Nanobody variants against a Sigma-70-like protein from Pseudonocardia

The surface that this nanobody was modelled to cover on its target, a Sigma-70-like protein from Pseudonocardia, was almost entirely helical. It combined a hydrophobic patch of leucines and aromatic rings with a polar stretch rich in acidic and basic side chains, plus a loop proline near the end of the chain.

The target sequence, possibly one domain of the protein: MVPGARELAGLLRGIRGGDLDALRRLYDATGALVFGTLFTALQDQDRATEATERCFLWLWRTAPSVDSGHPCALTFLLRAVRRELADPPPEP

The starting nanobody (VHH): EVQLLESGGGLVQPGGSLRLSCAASGFIFFISAMSWVRQAPGKGPEWVSGITGHLKRTYYARSVEGRFTISRDNSKNTLYLQMNSLRAEDTAVYYCAKSYYYYSAGRWVIFDHRGQGTLVTVSS

Co-folded model of the target and the binder:
Amino acid sequence: MVPGARELAGLLRGIRGGDLDALRRLYDATGALVFGTLFTALQDQDRATEATERCFLWLWRTAPSVDSGHPCALTFLLRAVRRELADPPPEP
Amino acid sequence: EVQLLESGGGLVQPGGSLRLSCAASGFIFFISAMSWVRQAPGKGPEWVSGITGHLKRTYYARSVEGRFTISRDNSKNTLYLQMNSLRAEDTAVYYCAKSYYYYSAGRWVIFDHRGQGTLVTVSS
């Protein structure tokens, strides 16, 4: 069950302020949804696992620099998922 | 920055067991893939085992599969390697590493090590 809008906004605020517990709680609440969405599109468990991890790292890195009254962490996560599906990961 | 502190090594008889620990800090541990890498005297480094952040999927080198078990405790930022049925060939300095599973190449990419490692010696 995905958390309500109030809880998601609080988690995003924590993430913007560098609160790792907020990121962990968001991951616990939404990680299965993010993975499931990626798995449906990618049809590969290892690809979906890797992409899921990148989505939450991207959110962590970018949330502090986003300046507007953003709606919630889930909207950020859906942007991360869309980015993953549009661009292949770079070779190390 | 990234700090990794390995512990739990020691002298053990063939067939014995040992559990290694790695305390991690300076990065987001719970979502990061992690690996154990070992280096025997006079040899290059050898990847031993890896575990992902999401779903905690585990992977093993053929030389240790069935004998070693990698695990993690995200609440303690700690990585573990349970080593059973140890053999003389397992003698090495063991390092934990922040890593990345690169699925398109089917391999683990290891970032820089930060600790001194922990020595495991298997000898009669």

All structures were predicted, and every verdict on binding was computed from their interfaces, not measured. Residues were numbered sequentially along each chain, without an antibody scheme. Each trial mutated the nanobody's binding loops (CDR1, CDR2 or CDR3) and was compared with the reference, the best design up to that point.

Trial 1. I31N+R57H+Y103R changed one residue in each loop. The starting nanobody could not be placed reliably on the target, so the original contacts were unknown. Predicted binding was weaker. The variant had no dependable placement either, leaving the loss unexplained.

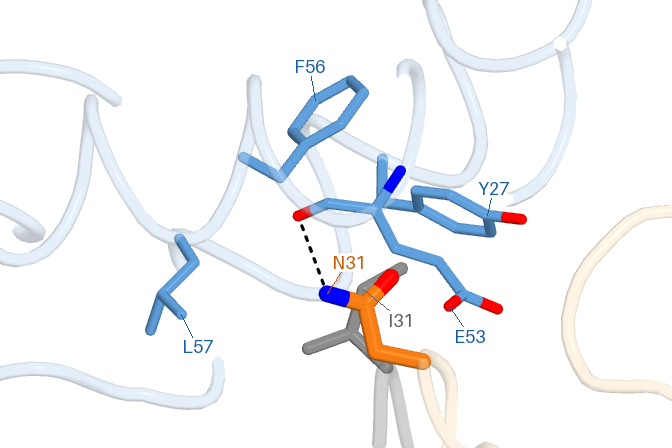
I31N near target Tyr27, Glu53, Phe56 and Leu57, with the old side chain in gray, the new one in orange and target residues in blue. Throughout, dashed lines are the polar contacts of just the one model drawn; the discussion ignores those that don't recur across predictions.

Trial 2. A33S+H54G+Y103G added a hydroxyl in CDR1 and removed a ring from each of the other loops. The result was weaker predicted binding, again with an uncertain pose. Two new glycines may have loosened the loops, but there were no trustworthy contacts to support that idea.

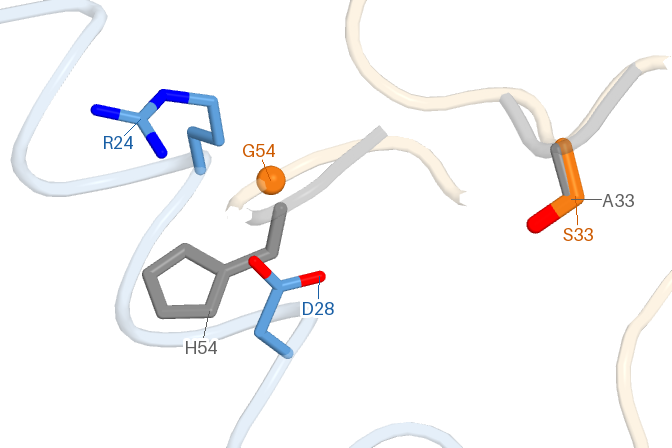
H54G+A33S near target Arg24 and Asp28, with the old binder laid onto the new pose.

Trial 3. H54G+L55G+Y102D stripped two adjacent CDR2 side chains and replaced a CDR3 aromatic with an acid. Binding was predicted to weaken. No clear binding mode emerged to show which mutation was responsible.

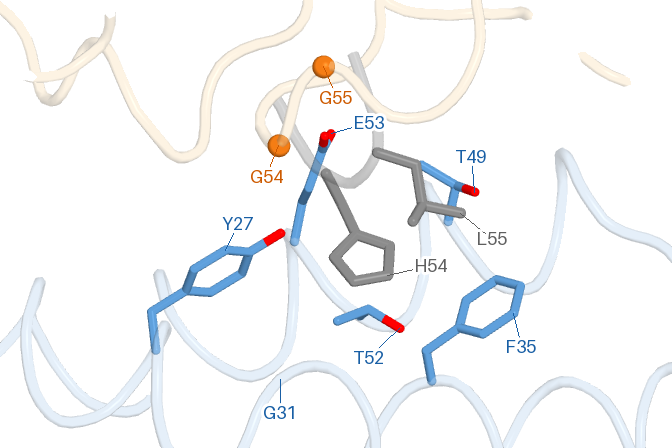
H54G+L55G beside target Tyr27, Phe35, Thr49, Thr52 and Glu53.

Trial 4. F30Y+I31N+H54W made CDR1 more polar and put a bulky indole in CDR2. This combination gave weaker predicted binding than the start, and its position on the target was too doubtful to suggest why.

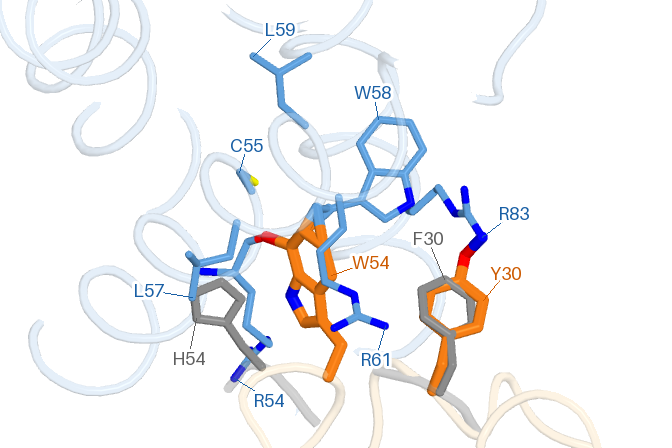
F30Y+H54W near target Arg54, Leu57, Trp58 and Arg61, with the old binder laid onto the new pose.

Trial 5. T52N exchanged one small polar CDR2 side chain for another. Predicted binding was essentially unchanged, and the pose remained unresolved. The starting design stayed the reference.

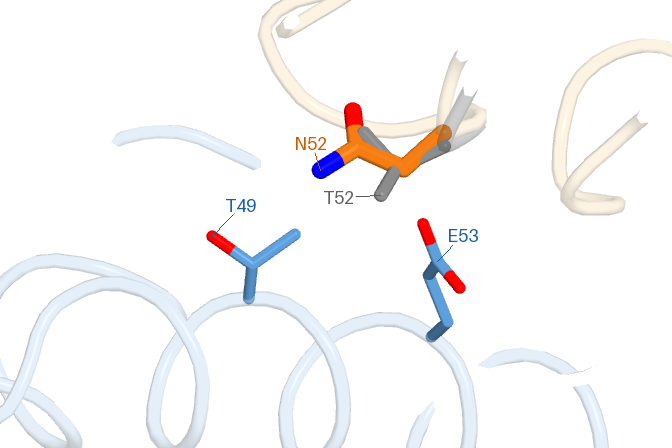
T52N beside target Thr49 and Glu53.

Trial 6. I31K+Y103E introduced a positive charge in CDR1 and a negative one in CDR3. The pair weakened predicted binding. Without a reliable pose, neither charge could be tied to a particular target residue.

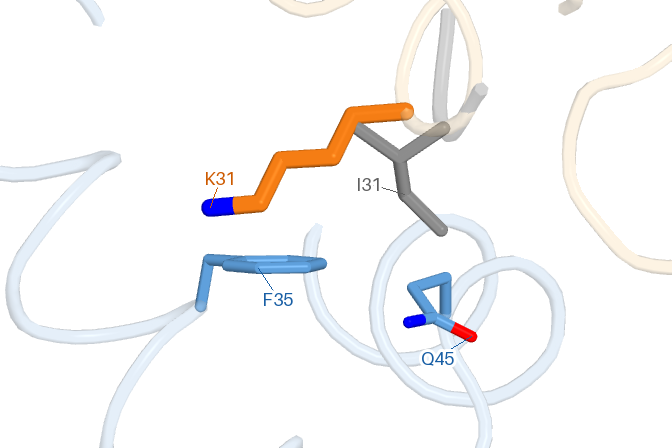
I31K near target Phe35 and Gln45, with the old binder laid onto the new pose.

Trial 7. Y103A+S104N cut a CDR3 tyrosine back to a methyl group and gave its neighbour an amide. Neither old residue had known contacts. Predicted binding was stronger, and this variant became the reference. The nanobody now took up a definite position: Ala103 lay against target Asp46 and Arg47 and made a backbone hydrogen bond to target Glu50, while Asn104 hydrogen-bonded to the same Arg47. A small residue at 103 plausibly let the loop approach the helix, although the two mutations were not tested separately.

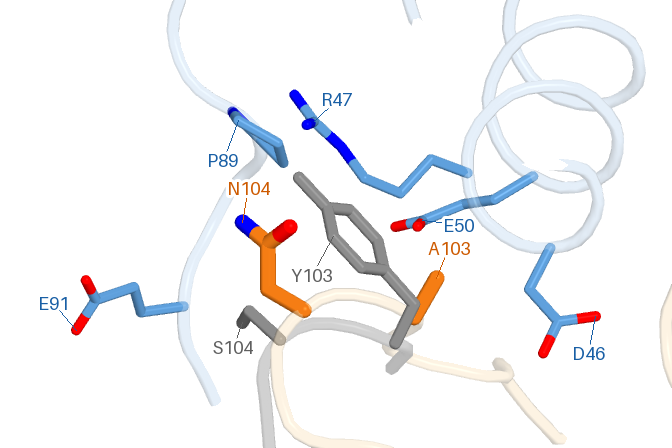
Y103A+S104N with target Asp46, Arg47, Glu50, Pro89 and Glu91.

Trial 8. H54F+Y102D+F111V altered three ring-bearing residues. Binder His54 had nestled among target Tyr27, Phe35, Thr49, Thr52 and Glu53, with a hydrogen bond to Tyr27 and a backbone one to Glu53. Binder Tyr102 had lain along target Pro90 to Pro92, bonding to the Pro90 backbone, while Phe111 in CDR3 had no consistent partner. Predicted binding came out weaker. The pose became uncertain, perhaps because two contact points were disturbed together.

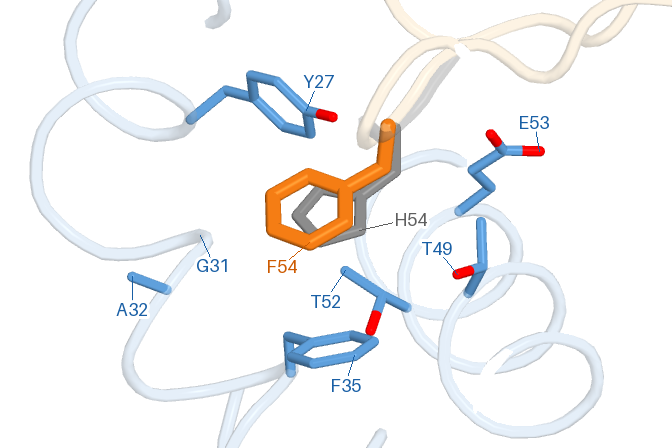
H54F among target Tyr27, Phe35, Thr49, Thr52 and Glu53.

Trial 9. H54F alone replaced the histidine that had hydrogen-bonded to target Tyr27. It was enough to weaken predicted binding and leave the placement in doubt. Phenylalanine keeps a flat ring but is larger and lacks histidine's nitrogens, so this site probably depended on a compact ring able to form a hydrogen bond.

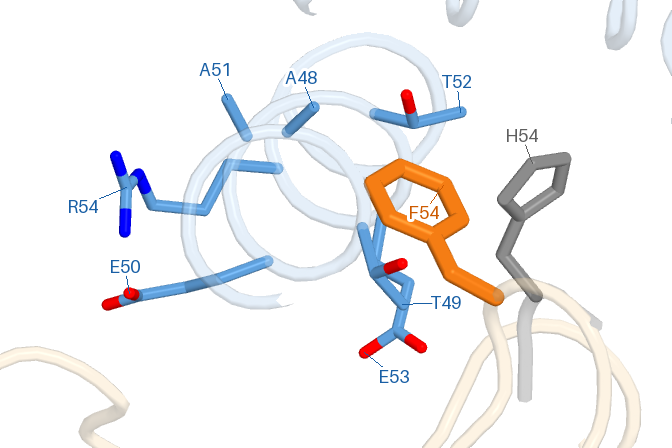
H54F near target Thr49, Glu50, Thr52 and Glu53, with the variant laid onto the earlier design's pose.

Trial 10. I28A shortened a CDR1 residue that had pressed against target Leu20, Leu23, Leu57 and Trp60. Predicted binding became much stronger, and the mutation was carried forward. Ala28 only grazed the three leucines, so added contact did not explain the gain. Isoleucine may have been too bulky here despite its matching chemistry, hindering the fit of the rest of the loop.

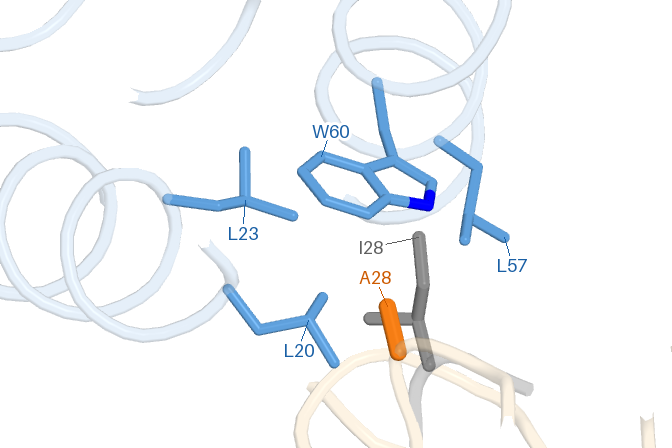
I28A facing target Leu20, Leu23, Leu57 and Trp60.

Trial 11. G53Y+H54Y+Y102H put two tyrosines in CDR2 and a histidine in CDR3. Binder Gly53 and His54 had both made backbone hydrogen bonds to target Glu53, with His54 also bonded to Tyr27, and binder Tyr102 had rested on target Pro92. The variant was much weaker in predicted binding and had no reliable pose. Two large rings probably crowded a turn that ran close to the helix, though position 102 may have contributed.

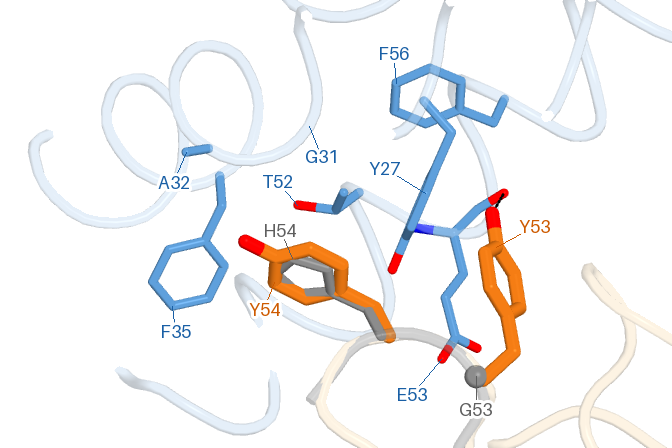
G53Y+H54Y near target Tyr27, Phe35, Thr52, Glu53 and Phe56.

Trial 12. F30W enlarged the CDR1 ring that had sat against target Leu23, Arg24 and Tyr27. Predicted binding weakened sharply, and the nanobody could no longer be placed with confidence. The likely reason was shape, with a space that suited a phenyl ring failing to accommodate an indole.

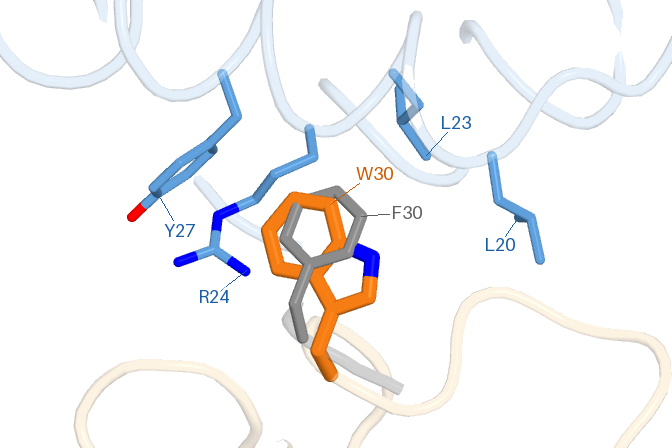
F30W beside target Leu20, Leu23, Arg24 and Tyr27.

Trial 13. H54F+L55G+Y102D replaced the histidine bonded to target Tyr27, the leucine touching target Phe35 and the tyrosine on target Pro92. Much weaker predicted binding followed, this time with an interpretable pose. Phe54 occupied roughly the histidine's site but made only backbone hydrogen bonds, Gly55 had no lasting contact, and Asp102 sat near the like-charged target Glu50. Elsewhere, binder Tyr100 lost Glu50, Ile31 shifted from target Glu53 to Phe56, and Asn104 reached target Pro90 and Pro92. Lost interactions and charge repulsion probably outweighed the new contacts.

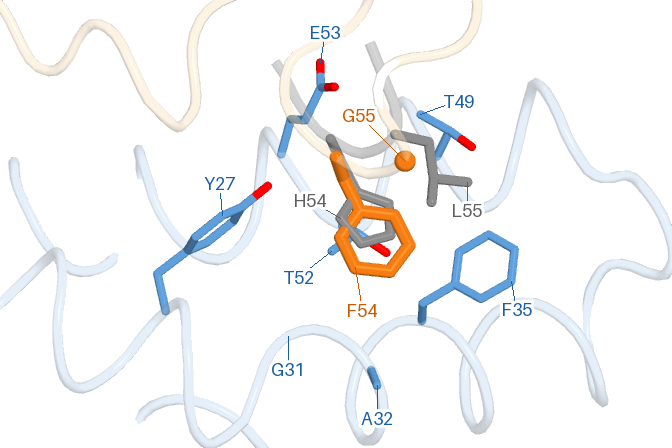
H54F+L55G among target Tyr27, Gly31, Ala32, Phe35, Thr52 and Glu53.

Trial 14. Y100R+Y102L+N104S reworked CDR3 and restored the original serine at 104. Tyr100 had touched and hydrogen-bonded to target Glu50 and Arg54, Tyr102 had leaned on target Pro92, and Asn104 had bonded to target Arg47. Binding was predicted to be stronger, making this the new reference. Leu102 kept the proline contact, a reasonable match for a nonpolar side chain, but Ser104 merely brushed Arg47, and Arg100 lay near the positive Arg54. These contacts did not account for the gain.

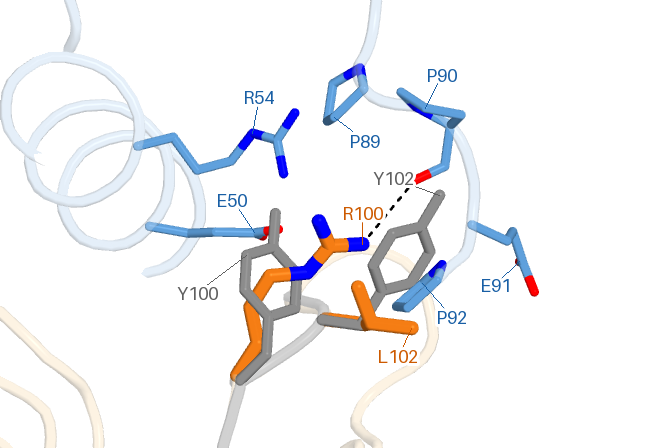
Y100R+Y102L with target Glu50, Arg54 and Pro89 to Pro92.

Trial 15. H54F+L55I changed the CDR2 pair that had shared target Phe35, with His54 also bonded to target Tyr27. Predicted binding was far weaker, and no trustworthy pose remained. Losing the histidine's hydrogen bond was a likely cause, as in trial 9, while the effect of isoleucine's different branching could not be separated out.

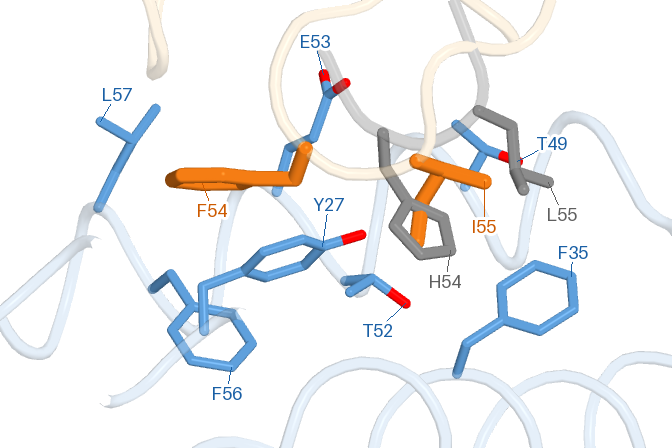
H54F+L55I near target Tyr27, Phe35, Thr49, Thr52 and Glu53.

Trial 16. I31V+H54A+R100Y trimmed two side chains and returned tyrosine to position 100. Ile31 had contacted target Tyr27, Glu53 and Leu57, His54 had filled its site by target Tyr27 and Phe35, and Arg100 had been near target Arg54. Together the mutations greatly weakened predicted binding. The placement became unreliable, plausibly because the histidine's site was emptied, although any of the three could have contributed.

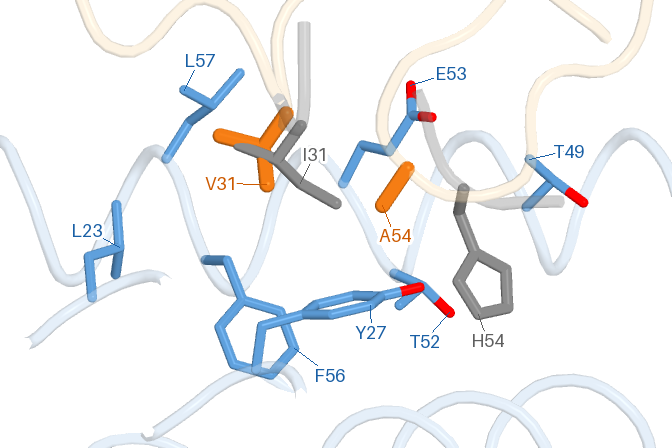
I31V+H54A near target Leu23, Tyr27, Thr52, Glu53 and Leu57.

Trial 17. Y59R+V109T replaced a CDR2 tyrosine that had hydrogen-bonded to target Asp46 and a CDR3 valine with no regular target contact. Predicted binding held about level, so the reference was kept. Arg59 formed a salt bridge with Asp46, and Thr109 found no steady partner. Charged groups pay a price for shedding water, which may explain why the bridge brought no clear benefit.

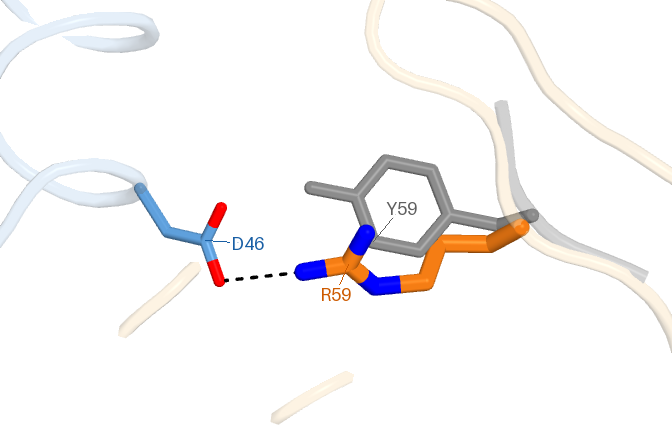
Y59R beside target Asp46.

Trial 18. A28T enlarged the alanine that had lightly touched target Leu20, Leu23, Leu57 and Trp60. This made predicted binding weaker, even though Thr28 sat more firmly against Leu20, Leu23 and Trp60. Threonine, like isoleucine, branches next to the backbone, so both results suggested too little room for such a side chain. Its hydroxyl may also have suited the nonpolar patch poorly.

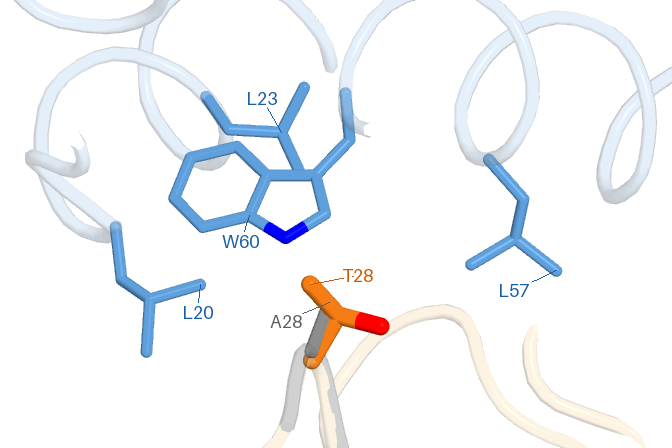
A28T facing target Leu20, Leu23, Leu57 and Trp60.

Trial 19. Y59N+S104T changed the tyrosine bonded to target Asp46 and the serine that had skimmed target Arg47. There was little difference in predicted binding, and neither mutation was kept. Asn59 made no consistent contact, while Thr104 touched Arg47 just as lightly. The hydrogen bond from position 59 therefore seemed dispensable.

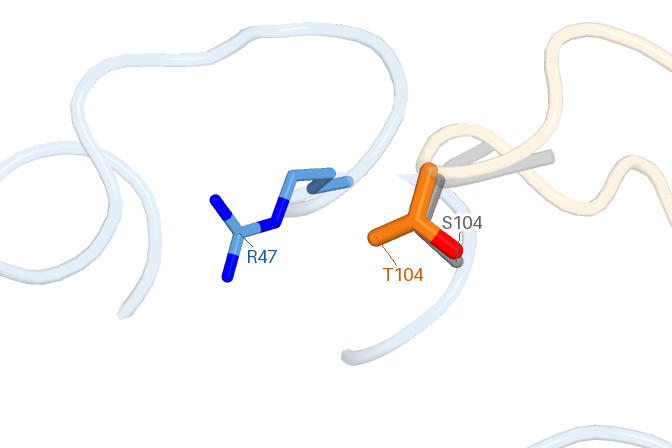
S104T beside target Arg47.

The best design overall came from trial 14 and differed from the start by I28A+Y100R+Y102L+Y103A. Its predicted binding was much stronger than the start's, although confidence in the modelled interface was only moderate.

Its sequence: EVQLLESGGGLVQPGGSLRLSCAASGFAFFISAMSWVRQAPGKGPEWVSGITGHLKRTYYARSVEGRFTISRDNSKNTLYLQMNSLRAEDTAVYYCAKSRYLASAGRWVIFDHRGQGTLVTVSS

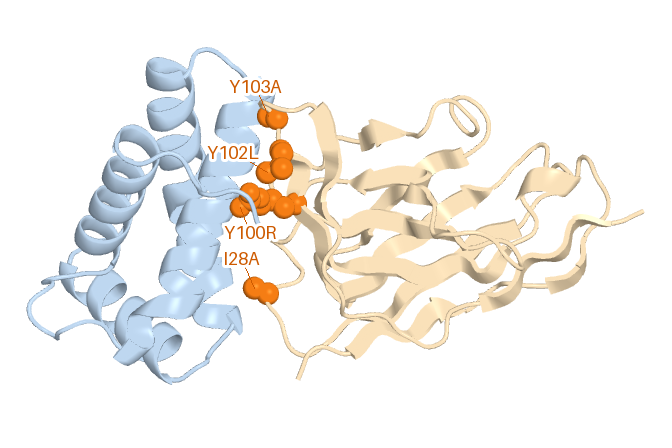
The final complex, with the target in pale blue, the binder in pale orange and the side chains that differ from the start as orange spheres.

In CDR2, the predictions favored histidine at 54, fitted among target Tyr27, Phe35, Thr49, Thr52 and Glu53 and hydrogen-bonded to Tyr27. Every variant that replaced it had weaker predicted binding, though only phenylalanine was tested alone. Around it, Gly53 bonded through the backbone to target Glu53, Leu55 covered target Phe35, Thr52 met target Thr49, and Arg57 formed a salt bridge with target Asp46. Position 59 tolerated quite different polar side chains.

In CDR1, they favored a small alanine at 28 facing the target's leucines, phenylalanine at 30 and the hydrophobic Ile31, which was never varied alone. The CDR3 evidence came only from combined mutations. It pointed to alanine at 103 against target Asp46 and Arg47, leucine at 102 on target Pro92 and a small polar residue at 104, along with an arginine at 100 whose role was unexplained.

The changes to avoid, by these predictions, were branched side chains at 28, tryptophan at 30 and replacement of His54, and more tentatively bulk at 53 or an acid at 102 near target Glu50. On this surface, side chains of fitting size appeared to matter more than extra contacts.